# Shaping a minibinder against the tail fiber assembly protein Gpg

The starting design is a helical minibinder of 83 residues that rests helices 1, 2 and 4 against its target, the tail fiber assembly protein (Gpg) of Escherichia coli. All structures and effects described here are computational: a prediction, not an experiment, decides each comparison.

Target sequence: MMHLKNITAGNPKTKEQYQLTKQFNIKWLYSDDGKNWYEEQKNFQPDTLKMVYDHNGVIICIEKDVSAINPEGASVVELT

Starting design: SSSLGFSSKELNIIPLAFALVMIGISDETIKGELKKLGFSKEQRKEIVDFAKEKKKEYGESTLEELMKIFEEFKDFVEEVKNR

Folding the sequences together gives this model.
């Protein structure tokens, strides 16, 4: 079960990310344990529901397609 | 012309999608960002394939080559949008 908590913008962590951020102002998104949202998407199963909830625990949306989620300021949990 | 038909929020997605290609993020994640720009499934595949071919052609890019590839990518994305 994938669970990415409190996803927020963070600094680039690799030289390649730093270069891209400098040139293009990329907003890299990280869970509170430091996992990269864009890298972690492959670890969600394609046919599970993903629940997005805010800081108050309010459900914002439920999606099967993790790539359609805009997760900033929220948490994303896979329902298995 | 670079920004025709895209909002300011959507314009941030183009450089993000490019950056995701360059660091090797999965195609499905990149296509998801392009879906937010309103592209069809076939169009998203075309754009990702174009970007990956350009990355492959340049290999280890200097900053100048990186910016050249980005401009080609941006022009292609805009071309697909205006079809």
């Amino acid at each position: 079960m994938m669970h990415l908590k409190n996803i927020t913008a963070g600094n680039p962590k690799t030289k390649e990310q730093y270069q891209l951020t400098k040139q293009f102002n990329i907003k890299w998104l990280y869970s509170d344990d430091g996992k990269n949202w864009y890298e972690e998407q492959k670890n969600f199963q394609p046919d599970t529901l993903k629940m997005v909830y805010d800081h108050n625990g309010v459900i914002i949306c439920i999606e099967k397609d993790v790539s359609a989620i805009n997760p900033e300021g929220a948490s994303v949990v896979e329902l298995t | 012309s670079s920004s025709l038909g895209f909002s300011s929020k959507e314009l941030n997605i183009i450089p993000l999608a490019f950056a995701l290609v360059m660091i090797g993020i999965s195609d499905e994640t990149i296509k998801g960002e392009l879906k937010k720009l309103g592209f069809s499934k076939e169009q998203r595949k075309e754009i990702v394939d174009f970007a990956k071919e350009k990355k492959k052609e340049y290999g280890e890019s200097t900053l100048e080559e990186l910016m050249k590839i980005f401009e080609e990518f941006k022009d292609f994305v805009e071309e697909v949008k205006n079809r």

Binder helix 1 lays P15, L16, F18, A19, L20 and I23 across a largely nonpolar surface formed by target L20, F24, I26, W28 and Y38. In the following loop, binder I25 meets target Y38 and E39. Helix 2 brings T29 to target Y38 and Q41, K35 to target D65, and K36 to target A68, I69 and N70. On the other flank, helix 4 sets L63, L66, M67 and F70 along the target helix bearing Q19, L20, Q23 and F24.

Each round makes substitutions in the baseline, meaning the best binder design so far, and is judged against it.

## The faces around target F24 and Q23

Round 1 makes F18->Y, and the result is a far poorer predicted binder. In the baseline, F18 on binder helix 1 lies against the ring of target F24. Tyrosine adds only a hydroxyl, which may be costly to bury without a hydrogen-bond partner. The variant cannot be placed reliably on the target, however, so there are no new contacts to test that idea. F18 stays.

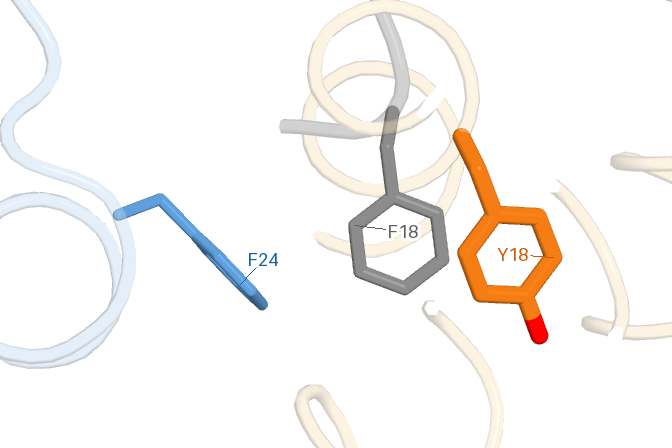
F18->Y beside target F24, with the variant laid onto the earlier design's pose, the old side chain in gray, the new one in orange and the target residue in blue. Dashes in these pictures mark polar contacts in a single prediction; the discussion ignores those that don't recur across predictions.

In round 2, L63->Y also gives a far poorer predicted binder. Binder L63, on helix 4, rests against target Q23, whereas the tyrosine variant finds no dependable binding arrangement. A long, rigid ring may fit badly where the two helices meet, though this is only an inference. The starting design remains the baseline.

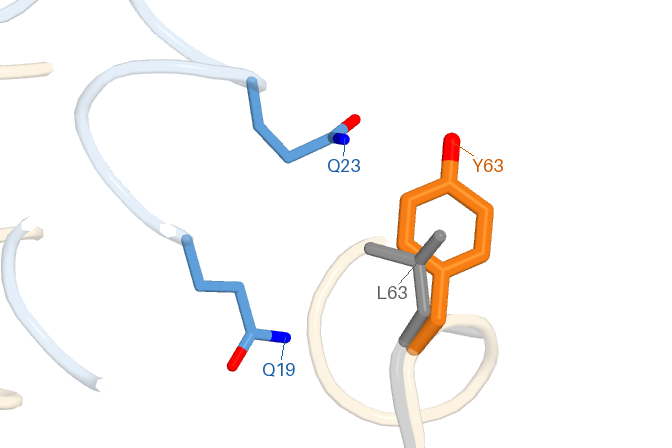
L63->Y near target Q19 and Q23, with the variant laid onto the earlier design's pose.

## Helix 3 and the helix 2 flank

Round 3 brings Y58->K and a better predicted binder. Position 58 lies on binder helix 3, and neither tyrosine nor lysine keeps a steady contact with the target, so the contacts do not explain the gain. Lysine generally suits helices and solvent exposure, which makes an effect on the binder's own fold plausible. K58 is carried forward.

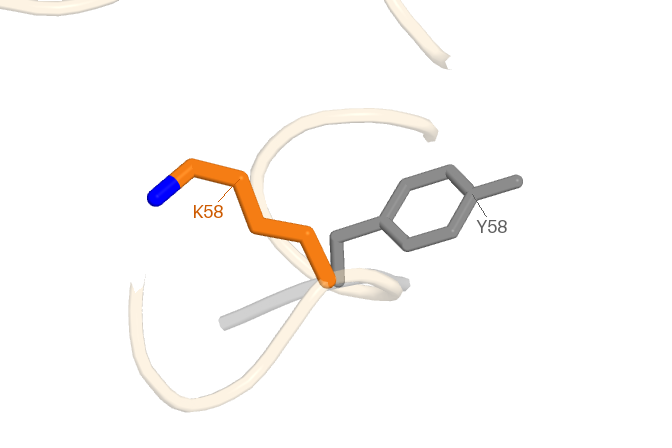
Y58->K, with no target residue close enough to be drawn.

With G32->E in round 4, the design becomes a far poorer predicted binder. G32, on binder helix 2, just grazes target S67, and the glutamate variant has no trustworthy placement. Having no side chain, glycine may allow a close approach that glutamate blocks. A negative charge near target D65 could add to the cost. The glycine is retained.

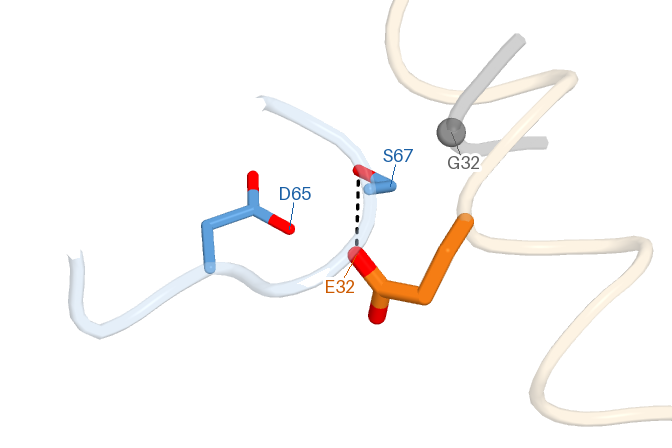
G32->E with target D65 and S67.

Round 5 reverses two charges, K35->E/K36->E, and yields an about equally good predicted binder. Binder K35 forms a salt bridge with target D65, while E35 puts like charges close together. Binder K36 touches target A68 and hydrogen-bonds to N70, while E36 holds no lasting contact. Binder M22 also loses its contact with target L20.

Losing so much for so little effect suggests that these polar interactions on helix 2 contribute little overall, perhaps because water competes for them. The baseline keeps both lysines.

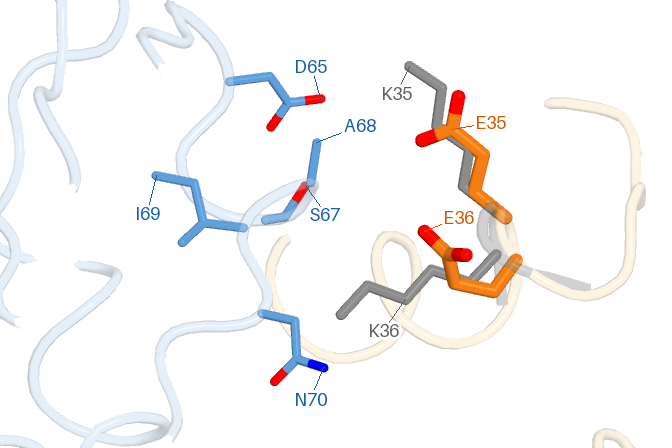
K35->E/K36->E with target D65, S67, A68, I69 and N70.

## Along the target helix from K15 to F24

Round 6 tries M67->N, which makes a far better predicted binder. On binder helix 4, M67 lies against target Q23 and F24. The shorter asparagine gives up F24, stays against Q23 and forms a hydrogen bond to it. Elsewhere, binder P15 loses its packing against target F24. A reasonable inference is that the site beside the target glutamine suits a polar group better than a long nonpolar chain. N67 joins the baseline.

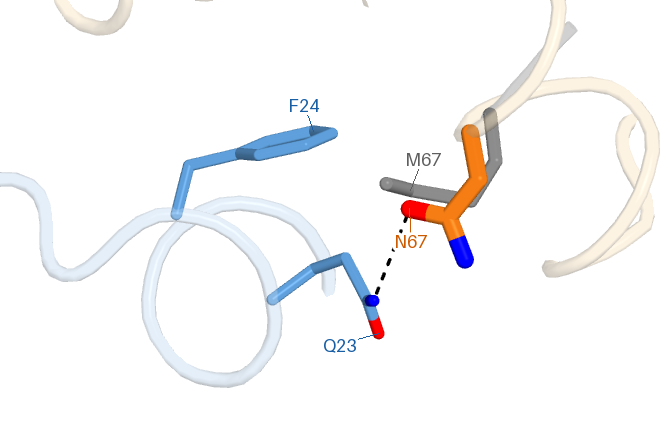
M67->N with target Q23 and F24.

A better predicted binder comes from P15->K/T62->W in round 7. On binder helix 1, P15 only brushes target F24 and I26, whereas K15 lies against F24, plausibly using the hydrocarbon part of its side chain. On helix 4, T62 has no regular partner, whereas W62 reaches target E16.

The surroundings shift too. Binder L63 gains contacts with target K15, E16 and Q19, while binder L20, I23 and K36 lose theirs with target W28, E16 and A68, respectively. Fuller coverage of the target helix may account for the gain, but neither substitution can take the credit alone. Both are carried forward.

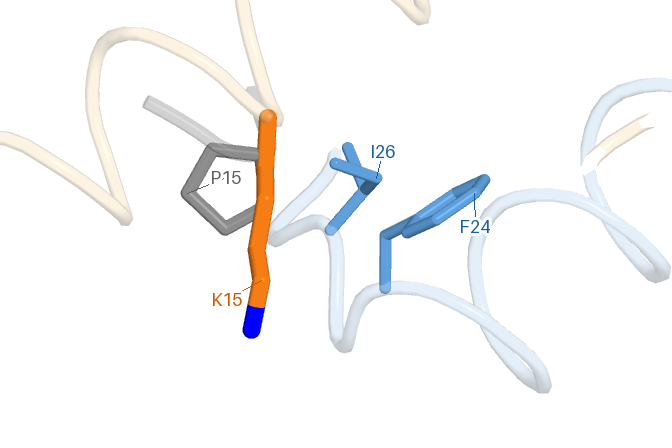
P15->K with target F24 and I26.

Round 8 introduces F18->W, giving a poorer predicted binder. Both rings sit against target F24, so the contacts alone do not explain the drop. Taken with the tyrosine of round 1, it suggests that binder position 18 prefers the size and wholly nonpolar ring of phenylalanine. The substitution is dropped.

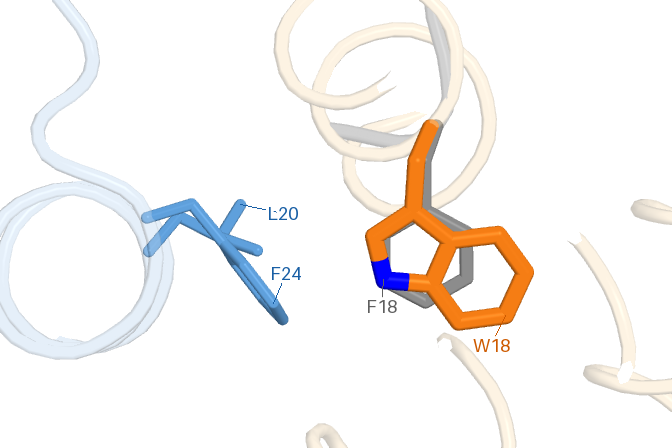
F18->W with target L20 and F24.

F70->V, in round 9, leaves a far poorer predicted binder. Valine on helix 4 still touches target F24, as phenylalanine does. Meanwhile, binder W62 gains a contact with target L20, and binder L63 loses one with target E16. Keeping a partner need not mean keeping the quality of the packing: valine offers less surface, has no aromatic ring and is less suited to a helix. Any of these could contribute, and F70 stays.

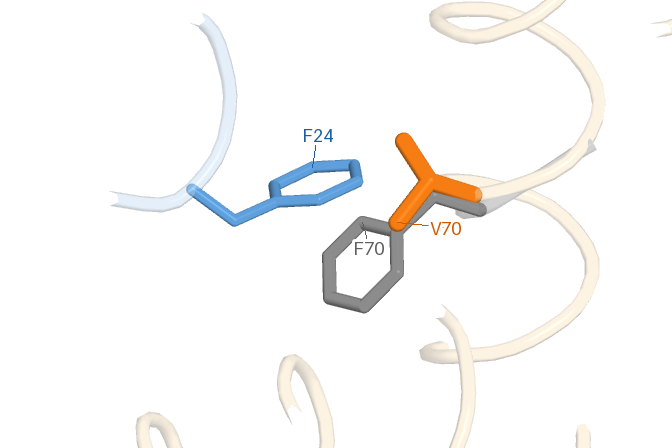
F70->V with target F24.

## The edges at target E39 and Q23

Round 10 makes I25->V and produces a comparable predicted binder. In the binder loop, I25 contacts target Y38 and E39. Valine, one carbon smaller, keeps only Y38, and binder F18 picks up a contact with target L20. The reach to E39 therefore seems dispensable when a branched nonpolar side chain still meets the tyrosine. The baseline keeps I25.

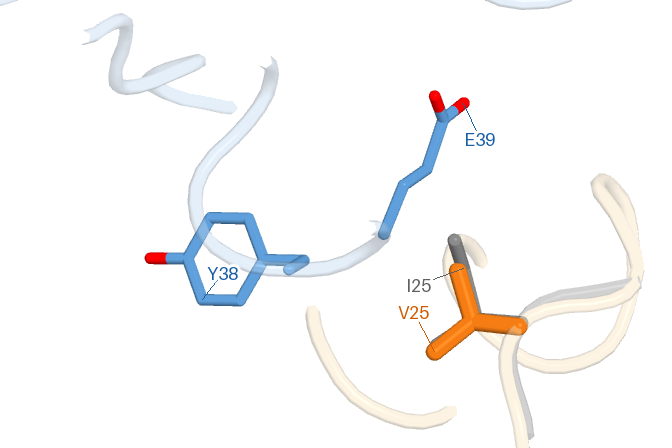
I25->V with target Y38 and E39.

After N67->E in round 11, the design is neither a clearly better nor a clearly poorer predicted binder. The hydrogen bond from binder N67 to target Q23 disappears, and glutamate only skims Q23 and F24, while binder L66 comes against Q23. This qualifies the lesson of round 6: a polar residue here may matter more than that particular hydrogen bond. N67 remains.

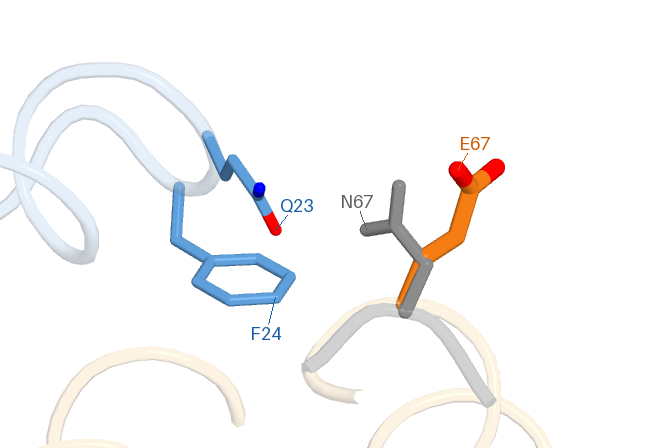
N67->E with target Q23 and F24.

## The nonpolar face of helix 1 and its helix 4 neighbors

Round 12 combines L16->Q/N67->I, and the outcome is a far poorer predicted binder. In the baseline, binder L16 leans on target Y38 and binder N67 hydrogen-bonds to target Q23. The variant has no reliable bound arrangement. It puts a polar amide at a nonpolar contact and a nonpolar branch at a polar one, so either change, or both, could be responsible. Neither is kept.

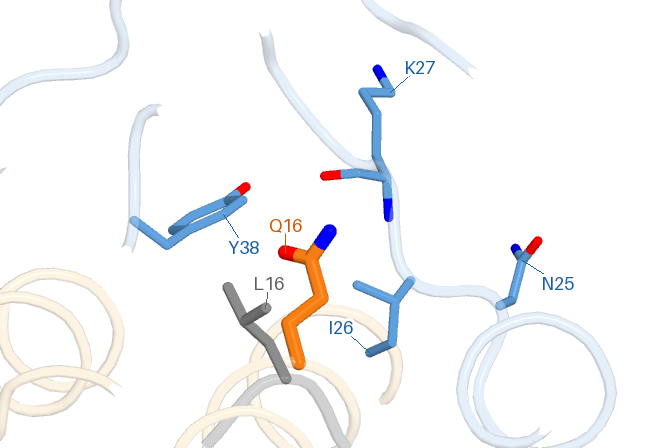
L16->Q with target N25, I26, K27 and Y38.

Round 13 makes L16->E alone, which gives a poorer predicted binder. The leucine's contact with target Y38 is lost, and the glutamate makes only glancing contact with target I26. Binder L66 gains a contact with target Q23. The likely cost is replacing hydrophobic cover for an aromatic ring with a charge that prefers water. That reading also fits the glutamine of round 12, and L16 is retained.

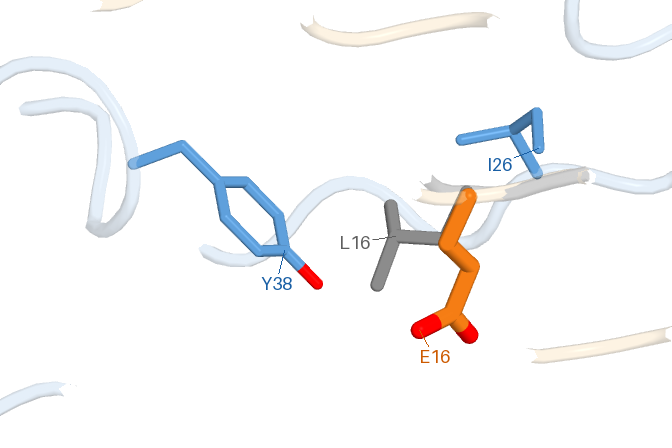
L16->E with target I26 and Y38.

In round 14, A19->V/K36->S results in a poorer predicted binder. Binder A19 nestles against target L20 and I26, and valine reaches F24 and W28 as well. Binder K36 only grazes target S67, and serine has no stable contact. Elsewhere, binder L16 and L20 gain contacts with target I26 and W28, respectively, while binder L63 loses target K15 and gains a backbone hydrogen bond to target Q19.

More contacts thus need not make a better design. Since position 36 tolerates change in round 5, crowding by valine is a plausible cause, but this pair does not isolate it. The baseline is unchanged.

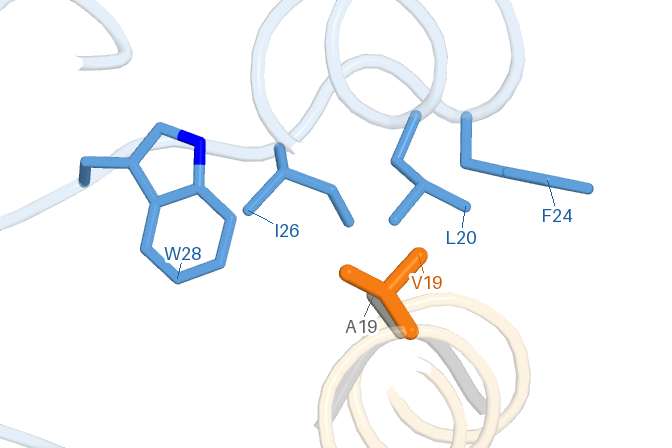
A19->V with target L20, F24, I26 and W28.

N67->D in round 15 gives a predicted binder on a par with the baseline. Aspartate preserves the hydrogen bond to target Q23, and binder L66 again gains a contact with that glutamine. Asparagine, glutamate and aspartate perform similarly, consistent with a polar site that tolerates negative charge. N67 is kept.

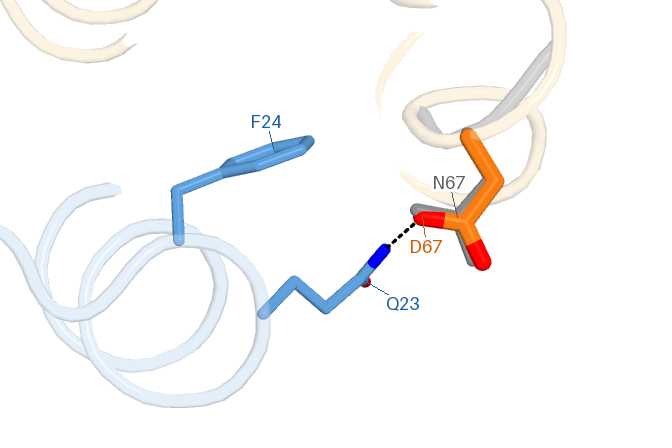
N67->D with target Q23 and F24.

Round 16 pairs L20->V/F70->Y and produces a far poorer predicted binder. Binder L20 rests on target Y38, whereas the shorter valine has no consistent partner. Binder Y70 still meets target F24. Binder I23 gains contacts with target E16 and L20, and binder I25 with target W28, but binder T29 loses its packing with target Q41 and binder N67 its hydrogen bond to target Q23.

Reduced cover of target Y38, the added hydroxyl near target F24, or both may unsettle the interface. Their effects cannot be separated, and the pair is dropped.

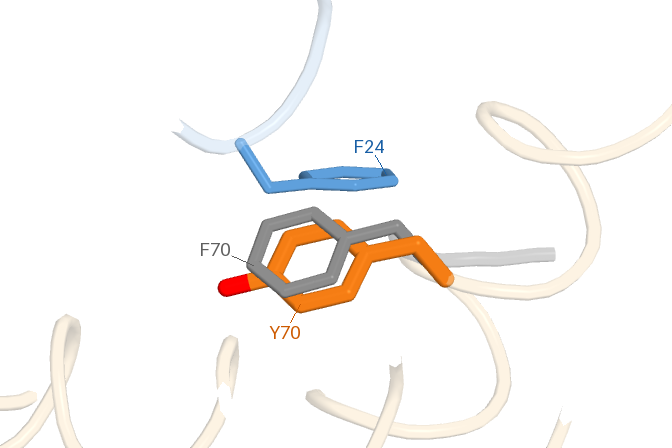
F70->Y with target F24.

## The whole interface

The best design overall is the baseline established in round 7, carrying P15->K/Y58->K/T62->W/M67->N. It is a far better predicted binder than the start, and its interface is modelled with confidence.

Final design: SSSLGFSSKELNIIKLAFALVMIGISDETIKGELKKLGFSKEQRKEIVDFAKEKKKEKGESWLEELNKIFEEFKDFVEEVKNR

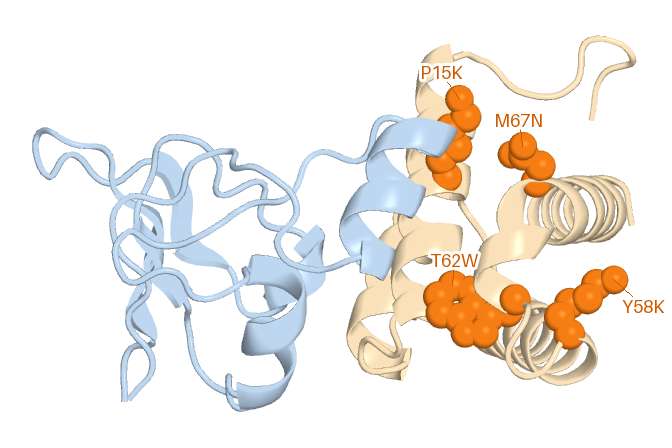
The whole final complex, with the target in pale blue, the binder in pale orange and the side chains that differ from the start as orange spheres.

Against this target, the predictions favor a closely fitted nonpolar core. Target F24 is best served by phenylalanines at binder positions 18 and 70. Target Y38 calls for aliphatic partners: leucine at binder position 16, isoleucine or valine at 25, and probably leucine at 20. Alanine appears sufficient at 19, though the evidence for both 19 and 20 comes from paired substitutions. Binder M22, I23, T29 and L66 also make contacts, but their preferences are untested.

Around that core, the predictions favor a polar residue at binder position 67 facing target Q23, whether asparagine, aspartate or glutamate, along with leucine at 63 and glycine at 32. Binder K15 and W62 are favored as a pair, as is K58 away from the interface, while the charges at 35 and 36 seem to matter little.

The changes to avoid in the binder, by these predictions, are tyrosine or tryptophan at 18, tyrosine at 63, glutamate at 16 or 32, and shrinking the ring at 70 to valine.